Design review of a nanobody against a bacterial DUF2945 protein

The target is a small bacterial protein containing a DUF2945 domain, and the sequence used here may be just one domain of it. The binder is a nanobody of 115 residues, numbered sequentially along the chain and not by an antibody scheme. All structures here are computer-generated, and the effects on binding are predicted from them, not measured.

Target sequence: MSSFRAGDHVSWNAEAHRVTGFIIEICSADIDFNGLTHHATQHEPRYFIKPDNSDDIAIHSASALTKIDPGLL

Starting design: QVQLQESGGGLVQPGGSLRLSCAASGSISGIFLMGWYRQPPGKQREWVATILRSGFTSYADSVKGRFAISRDNAKNTVYLQMNDLKPEDTAVYYCNAFQDGVHSWGQGTQVTVSS

Co-folded model of the target and the binder:
């Protein structure tokens, strides 16, 4: 099982493009964020991500994310 | 559980400014986020602004560019600076915190924007 932590650089697919960002928070319980309920558990947490090229926080599960290793660019 | 106390509401003319405060006390360790919601007269409560413990902020479209959320970590207090106030900003403003899987709410503070 992949382990993601705050500070990890990750990528995911947005519509037509691969996008990147850094995990800033991990939530393991249902949470209201920006007026919407996001469902999470300890086994299926939600990752809050600051995209590299946007000020809008992205929220994803582990299955949507790929870790970018340090030094790979 | 965290206890939240709002202050700073009042009556202001259109175009004016107010700063709301939300002091967190009690069990404050591990607060994941704090934020502001508002309930306009006769309407459902709606989200206004959020600040994560990491410092990142988000705003509802209706307040972007006019409102700014900030945090004083030493005082465990979150502020909402409200500029260029409009009559549609009239509402009871509620502070919210998320901690240990639970949202906690303050009592609310009334903001009235009227000439």
């Amino acid at each position: 099982m992949s382990s993601f932590r705050a500070g990890d650089h990750v990528s995911w697919n947005a519509e037509a493009h691969r996008v990147t960002g850094f995990i800033i928070e991990i939530c393991s319980a249902d949470i209201d964020f920006n007026g919407l309920t996001h469902h999470a558990t300890q086994h299926e947490p939600r990752y809050f991500i600051k995209p590299d090229n946007s000020d809008d926080i992205a929220i994803h599960s582990a299955s949507a994310l790929t870790k970018i290793d340090p030094g790979l660019l | 559980q965290v206890q939240l106390q709002e202050s700073g509401g009042g009556l202001v003319q259109p175009g004016g400014s107010l700063r709301l405060s939300c002091a967190a006390s009690g069990s404050i360790s591990g607060i994941f986020l704090m934020g502001w919601y508002r309930q306009p007269p006769g309407k459902q409560r709606e989200w206004v602004a959020t600040i994560l413990r990491s410092g990142f902020t988000s705003y509802a479209d209706s307040v972007k560019g006019r409102f700014a959320i900030s945090r004083d970590n030493a005082k465990n207090t979150v502020y909402l600076q409200m500029n260029d106030l409009k009559p549609e900003d009239t509402a009871v403003y509620y502070c919210n915190a998320f901690q240990d899987g639970v949202h906690s709410w303050g009592q609310g503070t009334q903001v009235t924007v009227s000439s």

The site on the target runs from Ile24 to Gly35, through strand and loop, and takes in Phe48, Lys50 and Ile57 nearby. It mixes hydrophobic side chains, including Cys27, Ile31 and Phe33, with the acids Glu25, Asp30 and Asp32. In the starting design, CDR1 places Phe32 and Leu33 against target Ile31. From CDR2, Thr50 and Leu52 meet target Phe33, Arg53 forms a salt bridge with target Glu25, and Phe56 covers target Ile24 and Ile57. CDR3 brings Phe98 to target Cys27 and His103 to target Asp32. Each candidate is made from the best design so far, called the working design, and compared with it.

The first candidate makes the substitution G101T in CDR3, and what this produces is essentially unaltered predicted binding. The glycine only grazes target Ala29 and Asp30, whereas the threonine rests against Ala29. Elsewhere, binder Leu52 reaches target Phe48. The loop appears to have room for a small side chain, but the added contact brings no clear benefit, and the starting design stays in place.

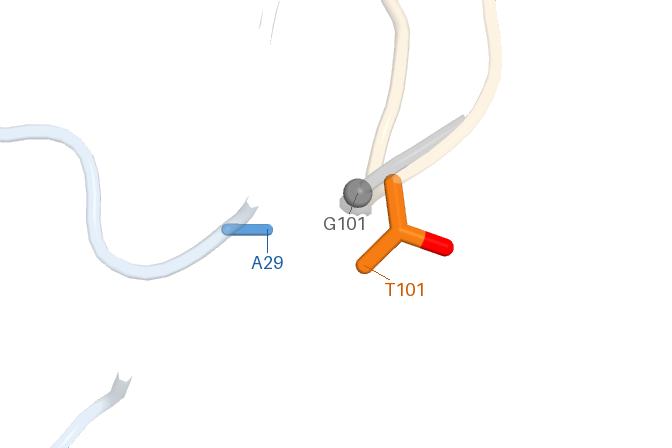
G101T beside target Ala29, with the old side chain in gray, the new one in orange and target residues in blue. Each close-up shows one of several predicted models, with close polar atoms joined by dashes; the text goes by what most predictions agree on, which may be fewer bonds.

In this model, L52Y with S58V appears to leave the binder far worse at binding the target. Binder Leu52 normally lies against target Phe33, and Ser58 sits just within reach of target Phe33, Asn34 and Ile57. The candidate has no reliable docked structure, so its new contacts are unknown. Tyrosine may be too bulky beside the phenylalanine ring, though the valine could equally be responsible.

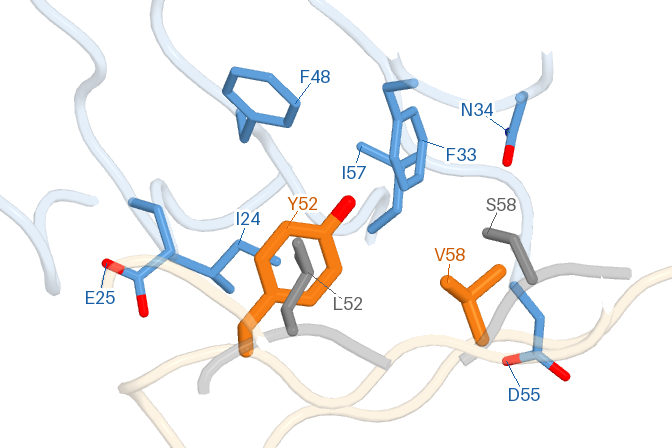
L52Y and S58V with target residues including Phe33, Asn34, Phe48 and Ile57.

Predicted binding improves after S54Q and F98I. Binder Ser54 offers a backbone hydrogen bond to target Glu25. The longer glutamine lies along target Ile24 and Glu25, hydrogen bonding to Glu25 and to the backbone of Ile24. In CDR3, Phe98 touches target Cys27, Asp30 and Ile31, while the isoleucine keeps only Cys27. The surroundings of target Asp32 also change: binder His103 leaves it, and framework residues Tyr37 and Trp47 move against it, Tyr37 with a hydrogen bond. The new polar contacts plausibly explain the gain, but neither substitution can be credited alone. Both enter the working design.

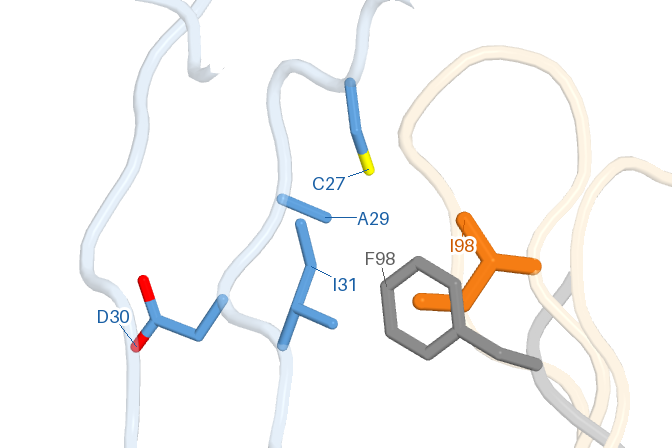
F98I with target Cys27, Ala29, Asp30 and Ile31.

Carrying L52M and S58D, the binder is severely impaired in predicted binding relative to the working design, and no dependable pose emerges. By now binder Leu52 contacts target Phe33 and Phe48, while Ser58 touches Phe33 and hydrogen bonds to target Asn34, including its backbone. Methionine is hydrophobic but more flexible than leucine, and aspartate brings a negative charge to an already acidic site. Either might unsettle the fit.

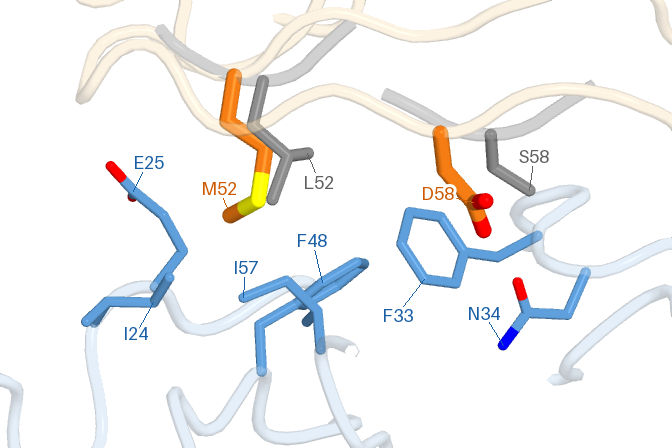
L52M and S58D with target residues including Phe33, Asn34 and Phe48.

What Q54Y and H103W produce together is much weaker predicted binding. The pair replaces the glutamine that bonds to target Ile24 and Glu25 and the histidine that now bonds to the backbone of target Asp30. The model cannot place this candidate with confidence. Large rings may be unable to reproduce those hydrogen bonds in the space available.

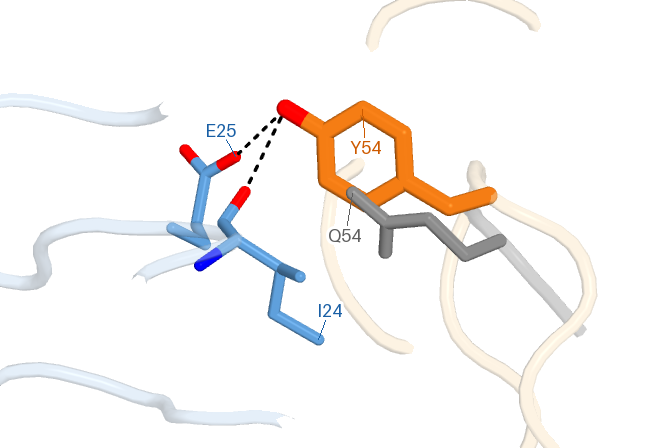
Q54Y with target Ile24 and Glu25.

G101L, on its own, appears in the model to make the binder worse at binding the target. The glycine brushes target Ser28 and Ala29, and the leucine extends to target Ser28 and Gln42. Both partners are polar, so a large hydrophobic group may gain little there and crowd the loop. Given the earlier neutral result with threonine, the position seems to accept a modest side chain more readily.

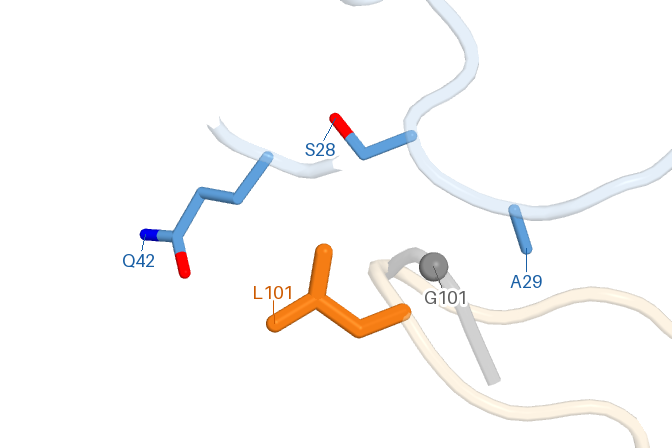
G101L with target Ser28, Ala29 and Gln42.

Computed binding deteriorates after S58N and I98V. Binder Asn58 still touches target Phe33 and bonds to target Asn34, but it loses the serine's bond to the Asn34 backbone. Valine, one carbon shorter than isoleucine, gives up the firm contact with target Cys27 and only skims Cys27 and Ile31. Each conservative substitution loses something, and the decline could come from either.

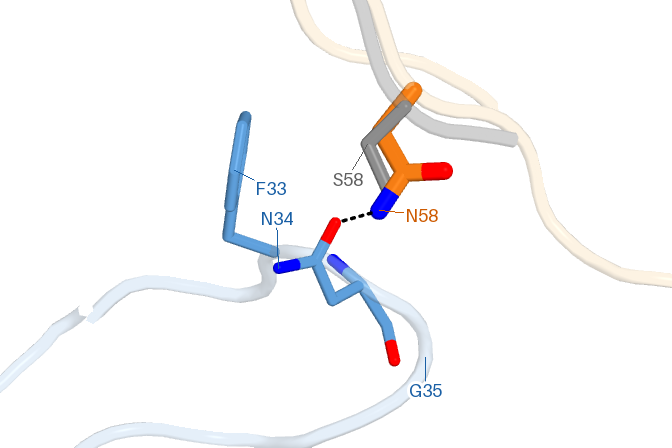
S58N with target Phe33, Asn34 and Gly35.

With F32I and S58L, the binder is predicted to bind less well than the working design. At binder position 32, both side chains touch target Glu25. Leu58 lies against target Phe33 and Ile57 but cannot make the serine's hydrogen bonds to Asn34. Binder Leu33 gains target Cys27, and Leu52 shifts from target Phe33 toward Ile24 and Glu25. Binder Thr50 loses both Phe33 and its bond to the backbone of target Asp32. The new contacts apparently fail to compensate for this looser hold around Phe33.

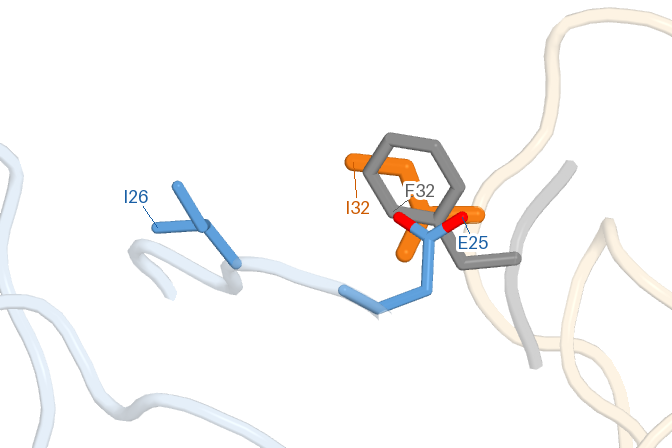
F32I with target Glu25 and Ile26.

What F56E and I98F produce is far weaker predicted binding, with no trustworthy pose. Binder Phe56 spans target Ile24, Lys50, Asp55 and Ile57. A glutamate might pair with the lysine, but it would leave the isoleucines poorly covered and sit close to the aspartate. I98F restores the starting residue near target Cys27, which makes the glutamate the stronger suspect, although it is not tested alone.

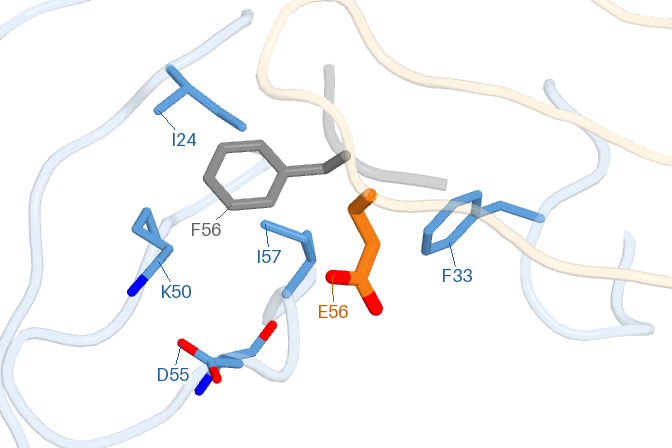
F56E with target residues including Ile24, Lys50, Asp55 and Ile57.

The model rates the candidate with T50D and L52R far worse at binding the target and finds no convincing placement for it. Binder Thr50 bonds to the backbone of target Asp32 and touches Phe33, while Leu52 contacts target Phe33 and Phe48. Burying charges against those rings is probably costly, and the new aspartate may also be repelled by Asp32.

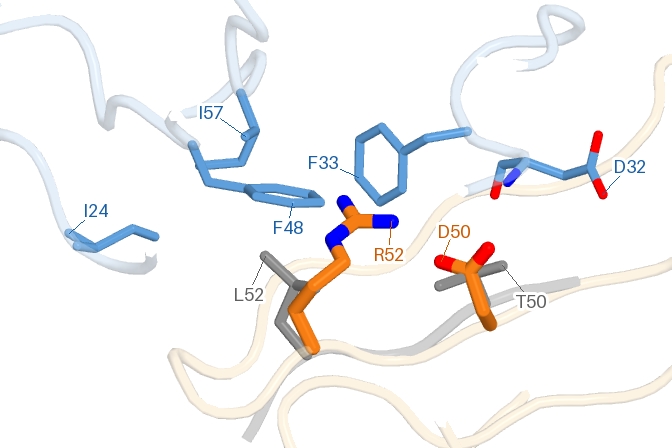
T50D and L52R, laid onto the earlier design's pose, with target residues including Asp32, Phe33 and Phe48.

After F32L, predicted binding improves. In the working design, binder Phe32 makes steady contact only with target Glu25. Leucine keeps that contact and adds target Cys27, which suggests that the smaller aliphatic side chain settles better along this strand. The substitution is made alone, so the gain belongs to it, and it is carried forward.

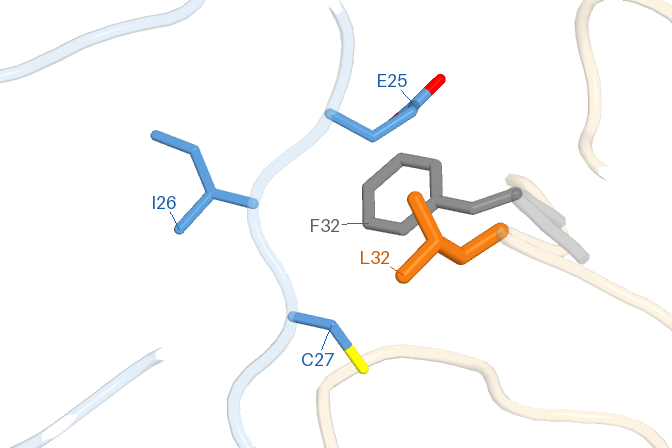
F32L with target Glu25, Ile26 and Cys27.

Carrying Q54S and F56R, the binder falls far below the working design in predicted binding. The glutamine's bonds to target Ile24 and Glu25 disappear, and the serine merely brushes target Asp55. The arginine forms a salt bridge with target Asp56 in place of the phenylalanine's contacts with target Ile24, Lys50 and Ile57. CDR2 appears to have moved off its original patch, and the new charge pair does not make up for that.

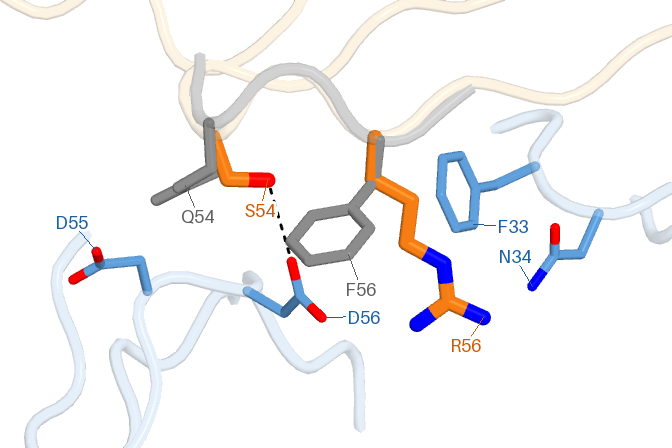
F56R and Q54S, with the old binder laid onto the new pose, near target Phe33, Asn34, Asp55 and Asp56.

R53L with I98R produces much weaker predicted binding and leaves the pose unresolved. Leucine cannot form the salt bridge between binder Arg53 and target Glu25. At binder position 98, a long charged side chain replaces the compact one against target Cys27. Both are plausible liabilities, and this candidate does not separate them.

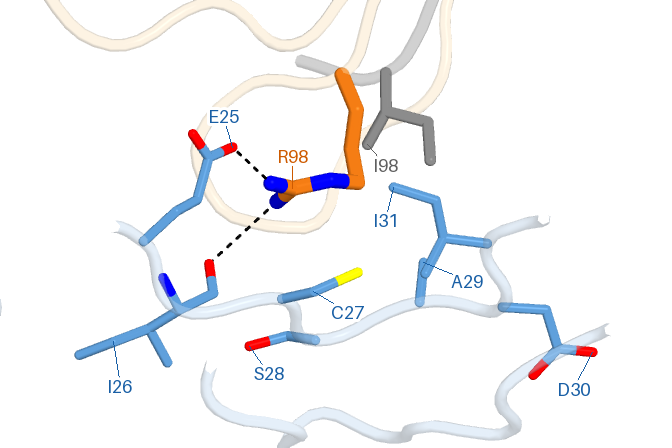
I98R with the target stretch from Glu25 to Ile31.

In this model, L33A and T57V appear to leave the binder better at binding the target. Binder Leu33 by now only grazes target Ile31 and Phe48, and the alanine remains marginally in touch with Ile31. Threonine and valine at binder position 57 are equally peripheral to target Phe33. These contacts do not explain the improvement. Both substitutions join the working design.

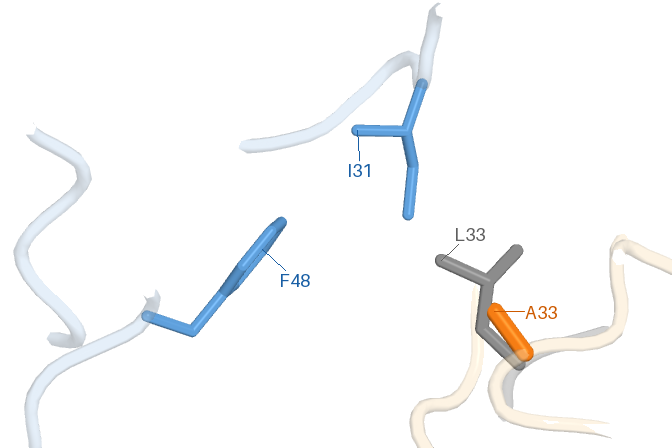
L33A with target Ile31 and Phe48.

Predicted binding deteriorates sharply after L32F, L52E, F56D and I98V, and no credible complex is obtained. The set undoes the favorable leucine beside target Cys27 and shortens the isoleucine against target Cys27 and Ile31. It also puts acids where the binder meets target Phe33, Phe48, Ile24 and Ile57. Charge on those hydrophobic surfaces is a likely cause, though the blame cannot be divided.

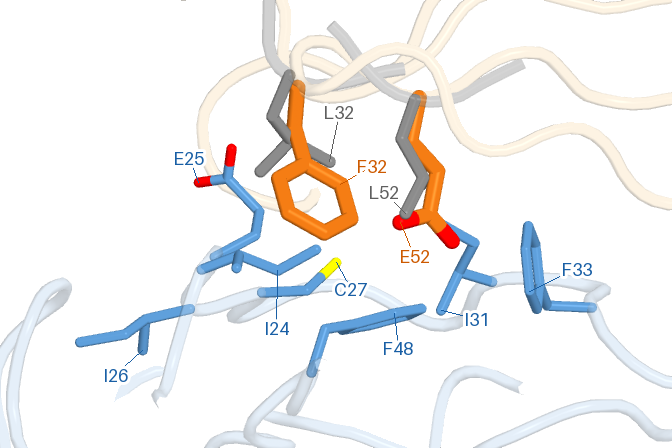
L32F and L52E, laid onto the earlier design's pose, with target residues including Glu25, Cys27, Phe33 and Phe48.

Carrying S29F, L52I, F56Y and G101T, the binder is improved in predicted binding over the working design. Binder position 29 has no steady target contact before or after. Ile52 keeps the leucine's contacts with target Phe33 and Phe48, and Tyr56 keeps the phenylalanine's with target Ile24 and Ile57. Thr101 rests on target Ser28, which glycine only brushed, and binder Thr50 gains target Ile31. The set seems to refine the fit while preserving its hydrophobic contacts. No member can claim the gain, and G101T alone was neutral in the starting design. All four are kept.

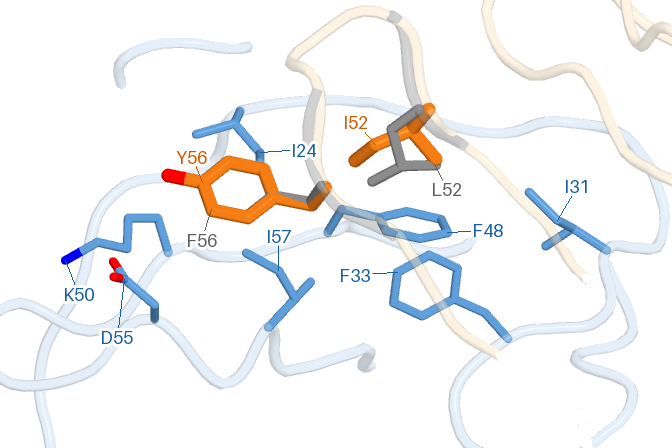
F56Y and L52I with target residues including Ile24, Phe33, Phe48 and Ile57.

What L32F, Q54S, V57T and T101G produce, each restoring a starting residue, is weaker predicted binding. Binder Phe32 touches more of the target than leucine does, adding Ile26, Ile31 and Phe48 to Glu25 and Cys27. Ser54 retains a backbone bond to target Glu25 but loses target Ile24. Gly101 gives up the firm contact with target Ser28, and binder position 57 stays peripheral. The phenylalanine's wider reach evidently does not offset the combined cost of these reversions.

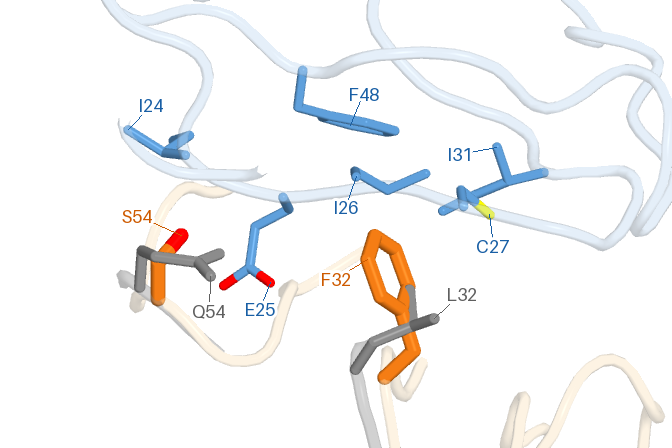
L32F and Q54S with target Ile24 through Cys27, Ile31 and Phe48.

R53E appears in the model to leave the binder worse at binding the target. The salt bridge with target Glu25 gives way to two neighboring negative charges, although a backbone hydrogen bond forms. Binder Leu32 loses target Glu25 and Cys27, and Gln54 loses its bond to the backbone of target Ile24, while Ile98 gains target Cys27. Repulsion probably disturbs the neighboring contacts as well as removing the bridge. The working design keeps its arginine.

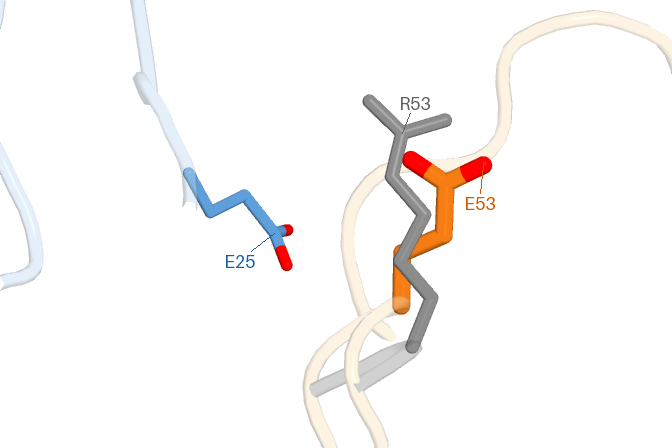
R53E with target Glu25.

The best design overall carries S29F, F32L, L33A, L52I, S54Q, F56Y, T57V, F98I and G101T. It is predicted to bind far better than the starting design, and its interface is modelled with confidence.

Final design: QVQLQESGGGLVQPGGSLRLSCAASGSIFGILAMGWYRQPPGKQREWVATIIRQGYVSYADSVKGRFAISRDNAKNTVYLQMNDLKPEDTAVYYCNAIQDTVHSWGQGTQVTVSS

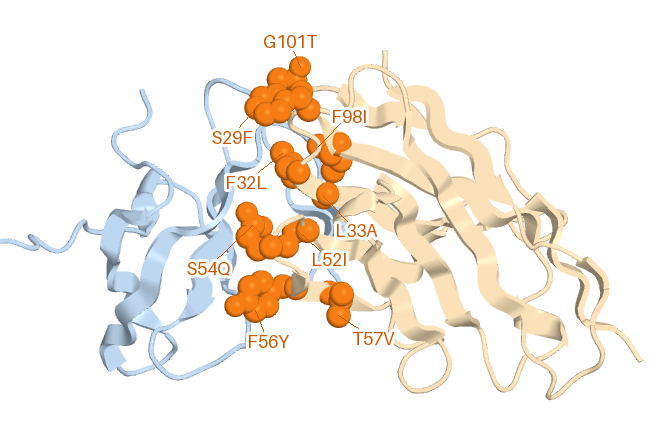
The whole final complex, with the target in pale blue, the binder in pale orange and side chains that differ from the start as orange spheres.

For this target, the predictions favor an interface built mainly on CDR2. They favor leucine or isoleucine at binder position 52 against target Phe33 and Phe48, and an aromatic ring at 56 over target Ile24 and Ile57. Around these, the preferred binder residues are polar: Arg53 for the salt bridge to target Glu25, Gln54 for hydrogen bonds to Glu25 and the Ile24 backbone, and the small hydroxyl residues Thr50 and Ser58 for the backbone of target Asp32 and Asn34. Binder Tyr37 and Trp47 flank target Asp32, and His103 bonds to the backbone of target Asp30. Near target Cys27 and Ile31, medium aliphatic side chains fare best, with leucine at binder position 32 and isoleucine at 98. Glycine or threonine suits position 101.

The predictions disfavor an acid at binder position 53 and leucine at 101, both shown by single substitutions. Candidates with charges at 50, 52, 56 or 98, with large rings at 52, 54 or 103, or with any tested replacement of Ser58 also fare worse in the model. Those substitutions always come with others, so they are best treated as cautions.